Designing a minibinder against a Flexivirga barstar domain protein

The target is a barstar (barnase inhibitor) domain-containing protein from Flexivirga.

Target sequence: MTTPADLIATGSSGLHPTEDLAGARAAGAGAGWRVVELDTSAGHDKPYFLDVCRAAFDLPDWFGANWDALADSLSDVASSPGTLVLWRGAGGLEPTVRETAAEIFAERADRTGGAIGPFLVLVGGTEDAGRTMNDL

Starting binder sequence: SRALEEAIAYARRLRQALAEGRPEEISPPVMEIGRILRKGGFKELYVLFNAINTRRQDGAPAEELVREVDELIRALQAAAQ

Predicted complex (target, then binder):
């Protein structure tokens, strides 16, 4: 029953399912959060996923296309009052890619304190969210 | 620079972990080298380092990676002068 608006209002972090990415976008924007659109529906593998992340998180062209580079680069992806990641198309990714991505996002979301702000990842589609959350 | 000297120390630890087949000792120096080079603005060294780390994650042979890390150490040392 927890809505995207409720999660944003309480400053929640972590990965949560949603069937309403449009409503989540509106709630995040209305609350002044940084909204990141992460659409992974056009491909399946690690190089594809990392390039979508490079674009979505506005990482430089010289971003290293490996998991360690993503985890490290996300330490600088922060905003006050928070960062909202709207993840569409997670279910089409290779299972190991989805699983590793979810672990990295969960680890980033566990970082708290200071000016870093919450890191909230909303996974679109109940079935895609179930697969992604089970990989944690 | 002090940042580059620190990165050299971590690169030597990475080299040793690869050469001795100690996978549990790889991740800490990898993360620190990446952090130092990215935060320090050492773009070309960061690109060189990540080319090695991408190959490592993709399963490149350890002896090839050791040679590549040795090249990285030389580049770090040259930049630190």

All structures and binding outcomes here are computer predictions, not measurements.

The first mutant combines R35→E, R38→T and Q57→M. On binder helix 2, R35 grazes target D72, while R38 forms salt bridges with D72 and D76 and hydrogen-bonds to S75. On helix 3, Q57 hydrogen-bonds to target K46, W67 and D68. The mutant is predicted to bind far less tightly than the starting design. It has no reliable placement, but removing positive charge and adding negative charge beside the target's aspartates is a plausible cause.

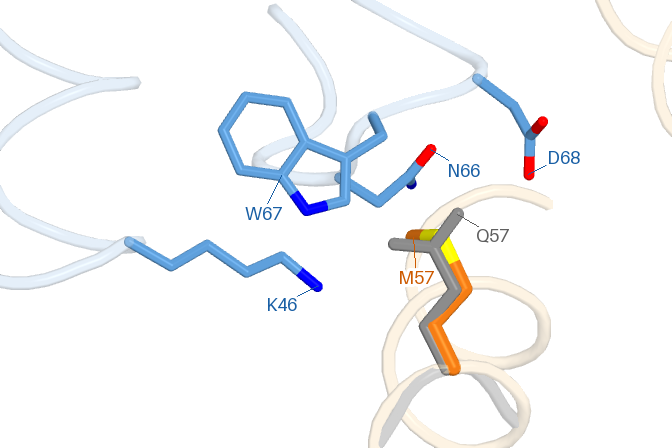
Q57→M overlaid on the starting pose near target K46, W67 and D68, with the old side chain gray, the new one orange and target residues blue. Each close-up shows one of several predicted models, with close polar atoms joined by dashes; the text follows the consensus of the predictions, so the two can differ.

K43→Q and R56→Q neutralize helix 3 residues that respectively lie against target W62 and pair with target D68. Modelled with the target, this mutant is a much weaker binder. Q43 still touches W62 and adds a hydrogen bond, whereas Q56 has no lasting contact. The lost salt bridge is the visible cost, though either mutation could contribute.

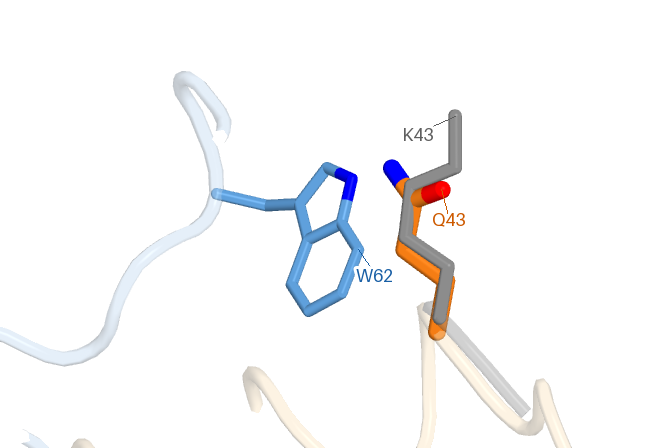
K43→Q beside target W62.

K43→W puts a large ring where lysine meets target W62, and T54→S trims a helix 3 residue that hydrogen-bonds to target N66. Predicted binding is severely impaired, and no dependable complex emerges. Serine retains the hydroxyl, so suspicion falls more on the tryptophan, which may not fit against W62.

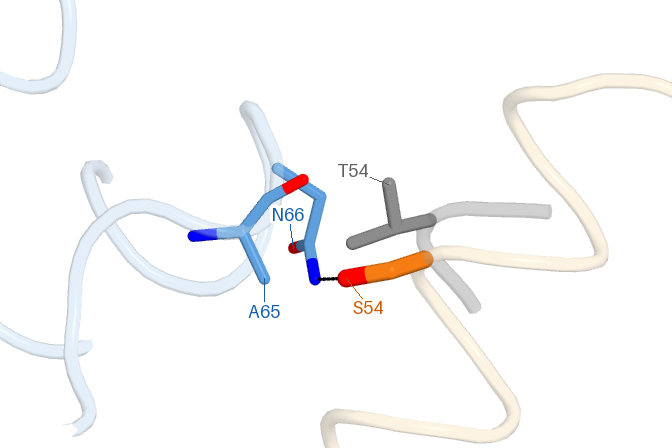
T54→S near target A65 and N66.

M31→G removes a helix 2 side chain resting on target D68 and D72, while R38→K changes the cation facing D72, S75 and D76. Computed binding is far weaker than that of the working design, still the starting sequence. G31 makes no steady contact. K38 keeps the salt bridges and touches W62 but lacks arginine's hydrogen bonds, and binder K39 loses D76. Charge alone seems insufficient here, and glycine may also loosen the helix.

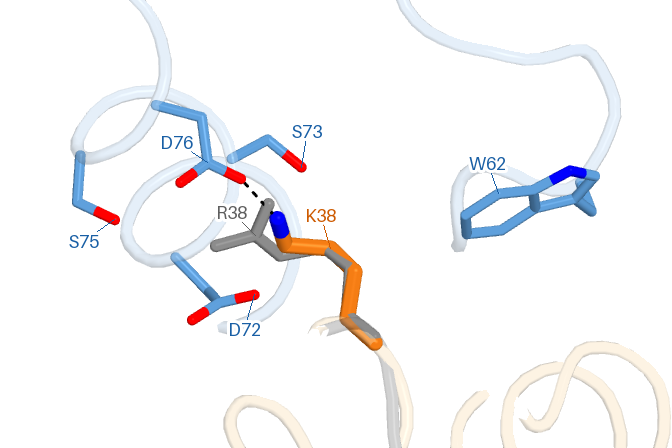
R38→K among target W62, D72, S75 and D76.

P28→I alters a helix 2 position with no stable target contact, K43→E reverses the charge beside target W62, and T54→S shortens the partner of target N66. Carrying these, the binder is predicted to be greatly impaired. Without a trustworthy pose, contacts cannot explain why, although a new carboxylate may be unwelcome near so acidic a target.

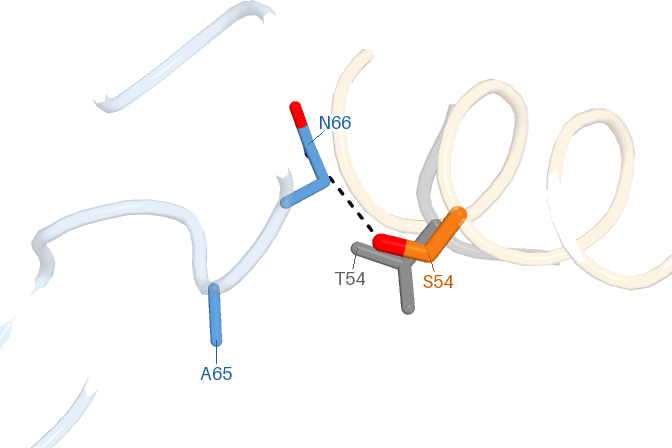
T54→S alongside target A65 and N66.

G34→N adds a side chain where helix 2 only brushes target D72, and K39→N replaces a lysine paired with target D76. This mutant should bind more tightly than the working design. N34 settles against D72, binder M31 reaches target A71, and binder T54 gains a hydrogen bond to the A65 backbone. N39 gives up the salt bridge, so filling the space at 34 is the likelier benefit. Both mutations enter the working design.

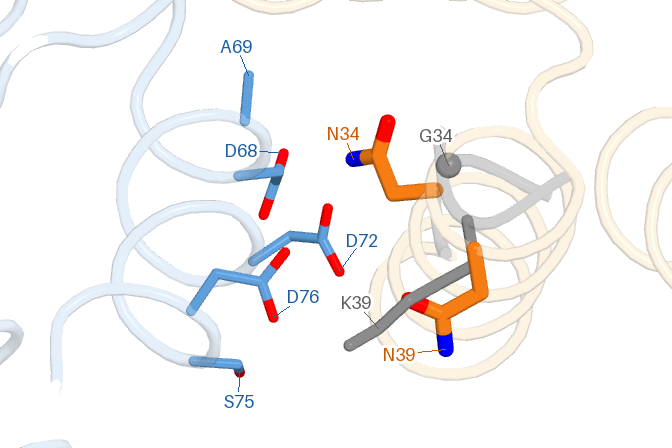
G34→N and K39→N facing target D68, A69, D72 and D76.

The next mutant has K43→E beside target W62, T54→N at the hydrogen bonds to target A65 and N66, and A80→L on helix 4, outside the interface. In the model it is a far weaker binder. E43 touches and hydrogen-bonds to W62, and N54 holds N66 but not A65, while L80 contacts nothing on the target. Binder N53 loses its bond to N66, and binder D58 its salt bridge to target K46. Disruption along helix 3 probably outweighs the new bond.

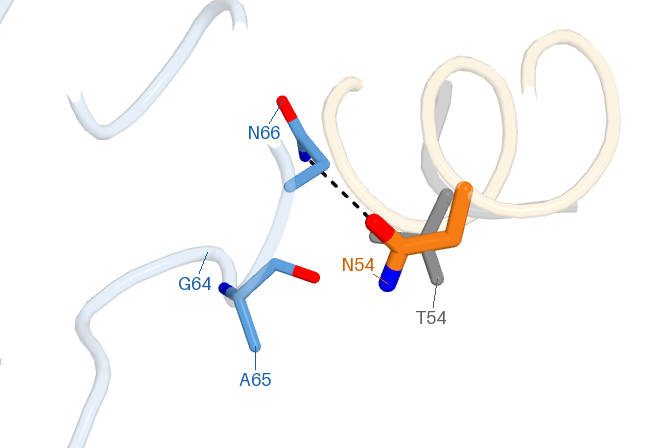
T54→N near target G64, A65 and N66.

T54→S removes a methyl beside target A65 and N66, and Q57→E charges a residue that hydrogen-bonds to target K46, W67 and D68. Predicted binding improves. E57 forms a salt bridge with K46, lies against N66 and W67, and accepts hydrogen bonds from the W67 and D68 backbone. These gains apparently outweigh the nearby negative charge of D68 and the loss of the bonds from binder 54 to A65 and binder N53 to N66. Both mutations are carried forward.

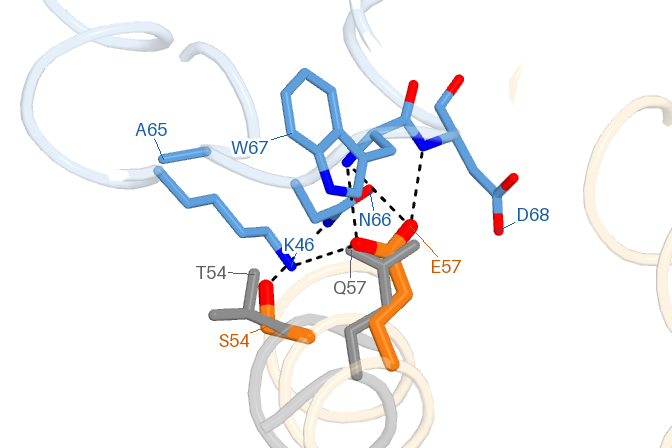
Q57→E and T54→S with target K46, A65, N66, W67 and D68.

R38→K replaces the arginine spanning target D72, S75 and D76, and E57→K reverses the charge paired with target K46. Binding is computed to be much weaker than the working design's, with no credible docked structure. K57 would probably repel K46 and cannot accept the backbone hydrogen bonds, while K38 offers fewer hydrogen-bond donors than arginine.

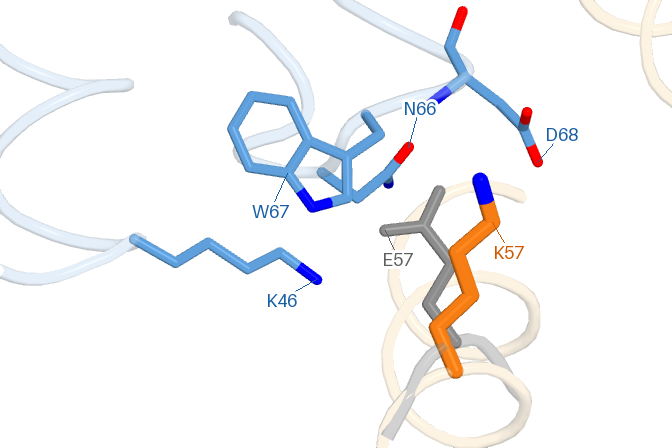
E57→K overlaid on the working design's pose near target K46, N66, W67 and D68.

Binder Y46, on helix 3, now lies along target W62, F63 and G64 and hydrogen-bonds to the G64 backbone. Y46→F removes its hydroxyl, and E57→A removes the carboxylate held by target K46 and the W67 and D68 backbone. With both, the binder is expected to be badly impaired, and its position on the target is unresolved. Losing polar anchors at separate points on the helix may be responsible.

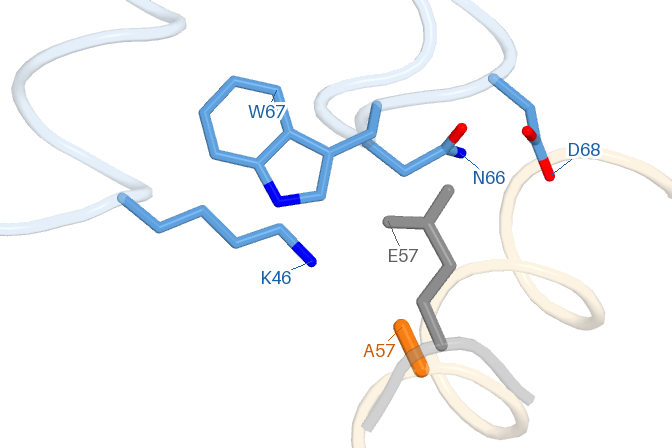
E57→A superimposed on the working design's pose beside target K46, N66, W67 and D68.

N34→L, R35→Q and R38→V rework helix 2, where N34 rests on target D72, the R35 backbone hydrogen-bonds to it, and R38 engages D72, S75 and D76. The mutant should bind less tightly than the working design. L34 covers both D68 and D72, and binder N53 regains N66, but Q35 only skims D72 and V38 touches just W62. The extra packing seemingly cannot repay the loss of arginine's salt bridges and hydrogen bonds.

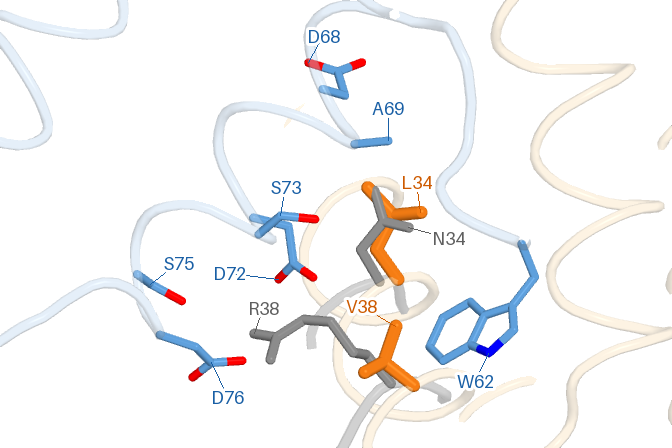
R38→V and N34→L near target W62, D68, D72, S75 and D76.

Y46→I replaces the binder's ring along target W62 to G64, and N50→L replaces a helix 3 amide that sits on G64 and hydrogen-bonds to N66. The modelled mutant is a much weaker binder, with no convincing pose. Aliphatic side chains cannot hydrogen-bond to this target loop, so they may cover its polar groups without satisfying them.

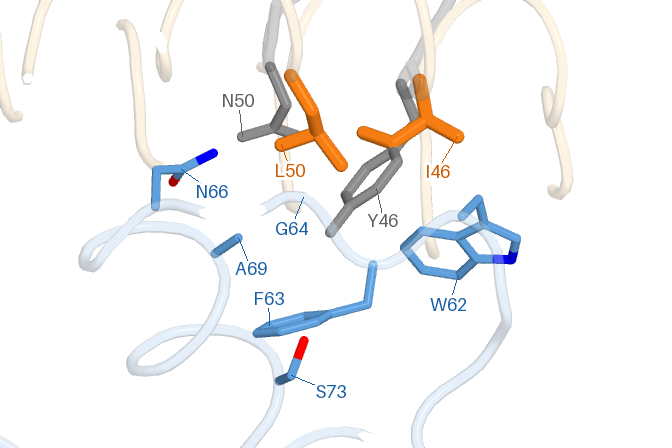
N50→L and Y46→I along target W62, F63, G64 and N66.

N34→I and R35→K change residues that contact target D72, and N39→K restores the original lysine where asparagine scarcely reaches target D76. Binding is predicted to improve. I34 spreads across D68, A69 and D72, K39 recovers its salt bridge, and K35 only grazes D72. Binder N53 and S54 gain hydrogen bonds to N66 and A65 respectively, although R38 loses S75. Broader packing and restored charge pairing probably both help, and all three mutations join the working design.

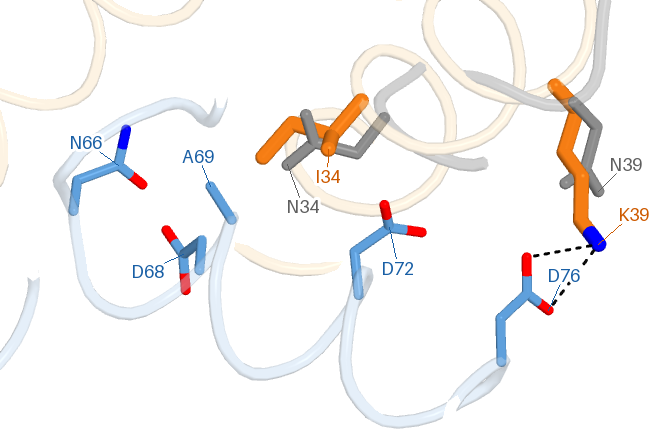
N34→I and N39→K with target D68, A69, D72 and D76.

N50→D charges the amide against target G64 and N66, while E57→A cuts back the partner of target K46, W67 and D68. Computed binding falls far below that of the working design. D50 still touches G64 and bonds to N66, but A57 has no sustained contact. On helix 2, R38 regains S75, yet V30, M31 and I34 lose contact with target D68, A71 and A69 respectively. The missing anchor at 57 may let the binder shift, and the charge at 50 could add to the harm.

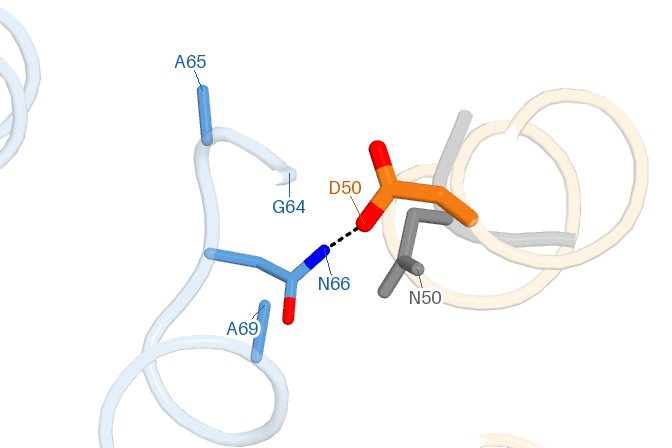
N50→D beside target G64, A65 and N66.

S54→T returns a methyl to the residue hydrogen-bonded to target A65 and N66, and D58→E lengthens a helix 3 acid paired with target K46. Carrying these, the binder is essentially unchanged in predicted binding. T54 keeps the same bonds and binder N53 packs against N66, while E58 hardly reaches K46. Either small hydroxyl residue seems to suit 54, and the salt bridge from 58 may be dispensable with E57 present. Neither mutation is kept.

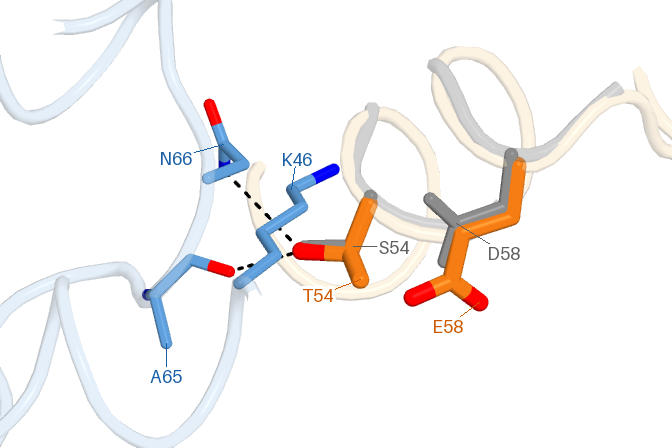
S54→T and D58→E near target K46, A65 and N66.

Y46→T shrinks the binder's ring on target W62 to G64, and S54→F swaps the hydroxyl at target A65 and N66 for a bulky aromatic. This mutant should bind far less tightly than the working design. No reliable complex is obtained, but threonine is probably too short to cover the loop, and phenylalanine may crowd it while offering no side-chain hydrogen bond.

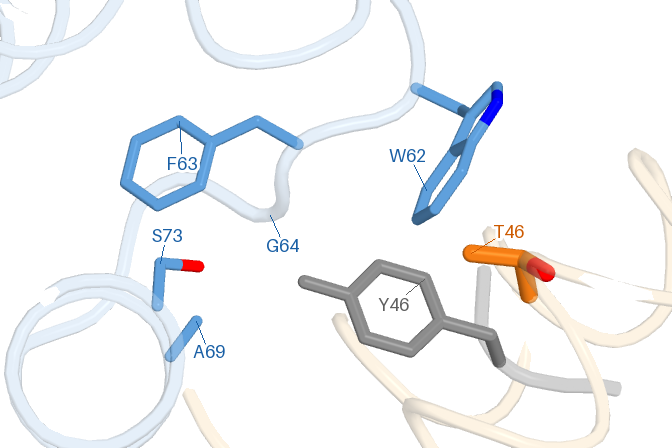
Y46→T facing target W62, F63 and G64.

The best design overall carries G34→I, R35→K, T54→S and Q57→E relative to the start. It is predicted to bind far better than the starting design, with a confidently modelled interface.

Final binder sequence: SRALEEAIAYARRLRQALAEGRPEEISPPVMEIIKILRKGGFKELYVLFNAINSRREDGAPAEELVREVDELIRALQAAAQ

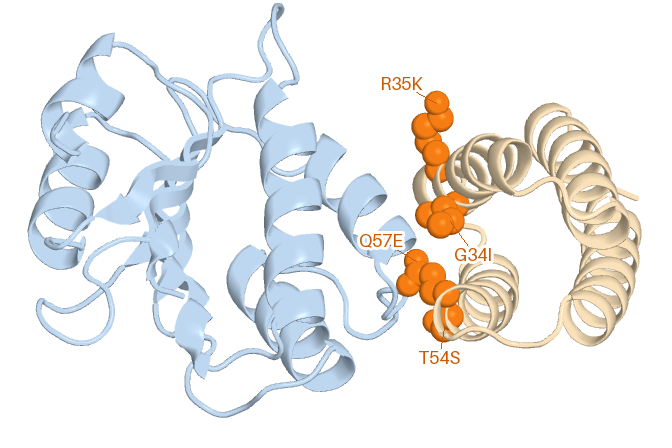
The final complex, with the target pale blue, the binder pale orange and side chains that differ from the start as orange spheres.

Since every mutant changes several residues, preferences at individual positions remain inferences. On binder helix 2, the predictions favor nonpolar packing from V30, M31 and I34 across target D68, A69, A71 and D72, with arginine at 38 for D72 and D76 and lysine at 39 for D76. Every mutant that replaces R38 fares worse, even with lysine.

On binder helix 3, they favor K43 against target W62, tyrosine at 46 along W62 to G64, asparagines at 50 and 53 for N66, and serine or threonine at 54 for A65 and N66. R56 supplies a positive charge for target D68, while glutamate at 57 pairs with target K46 and the W67 and D68 backbone, with D58 in a seemingly minor role. The predictions argue against acidic or bulky replacements at 43, losing the tyrosine at 46, leucine or aspartate at 50, large residues at 54, neutralizing 56, and alanine or lysine at 57.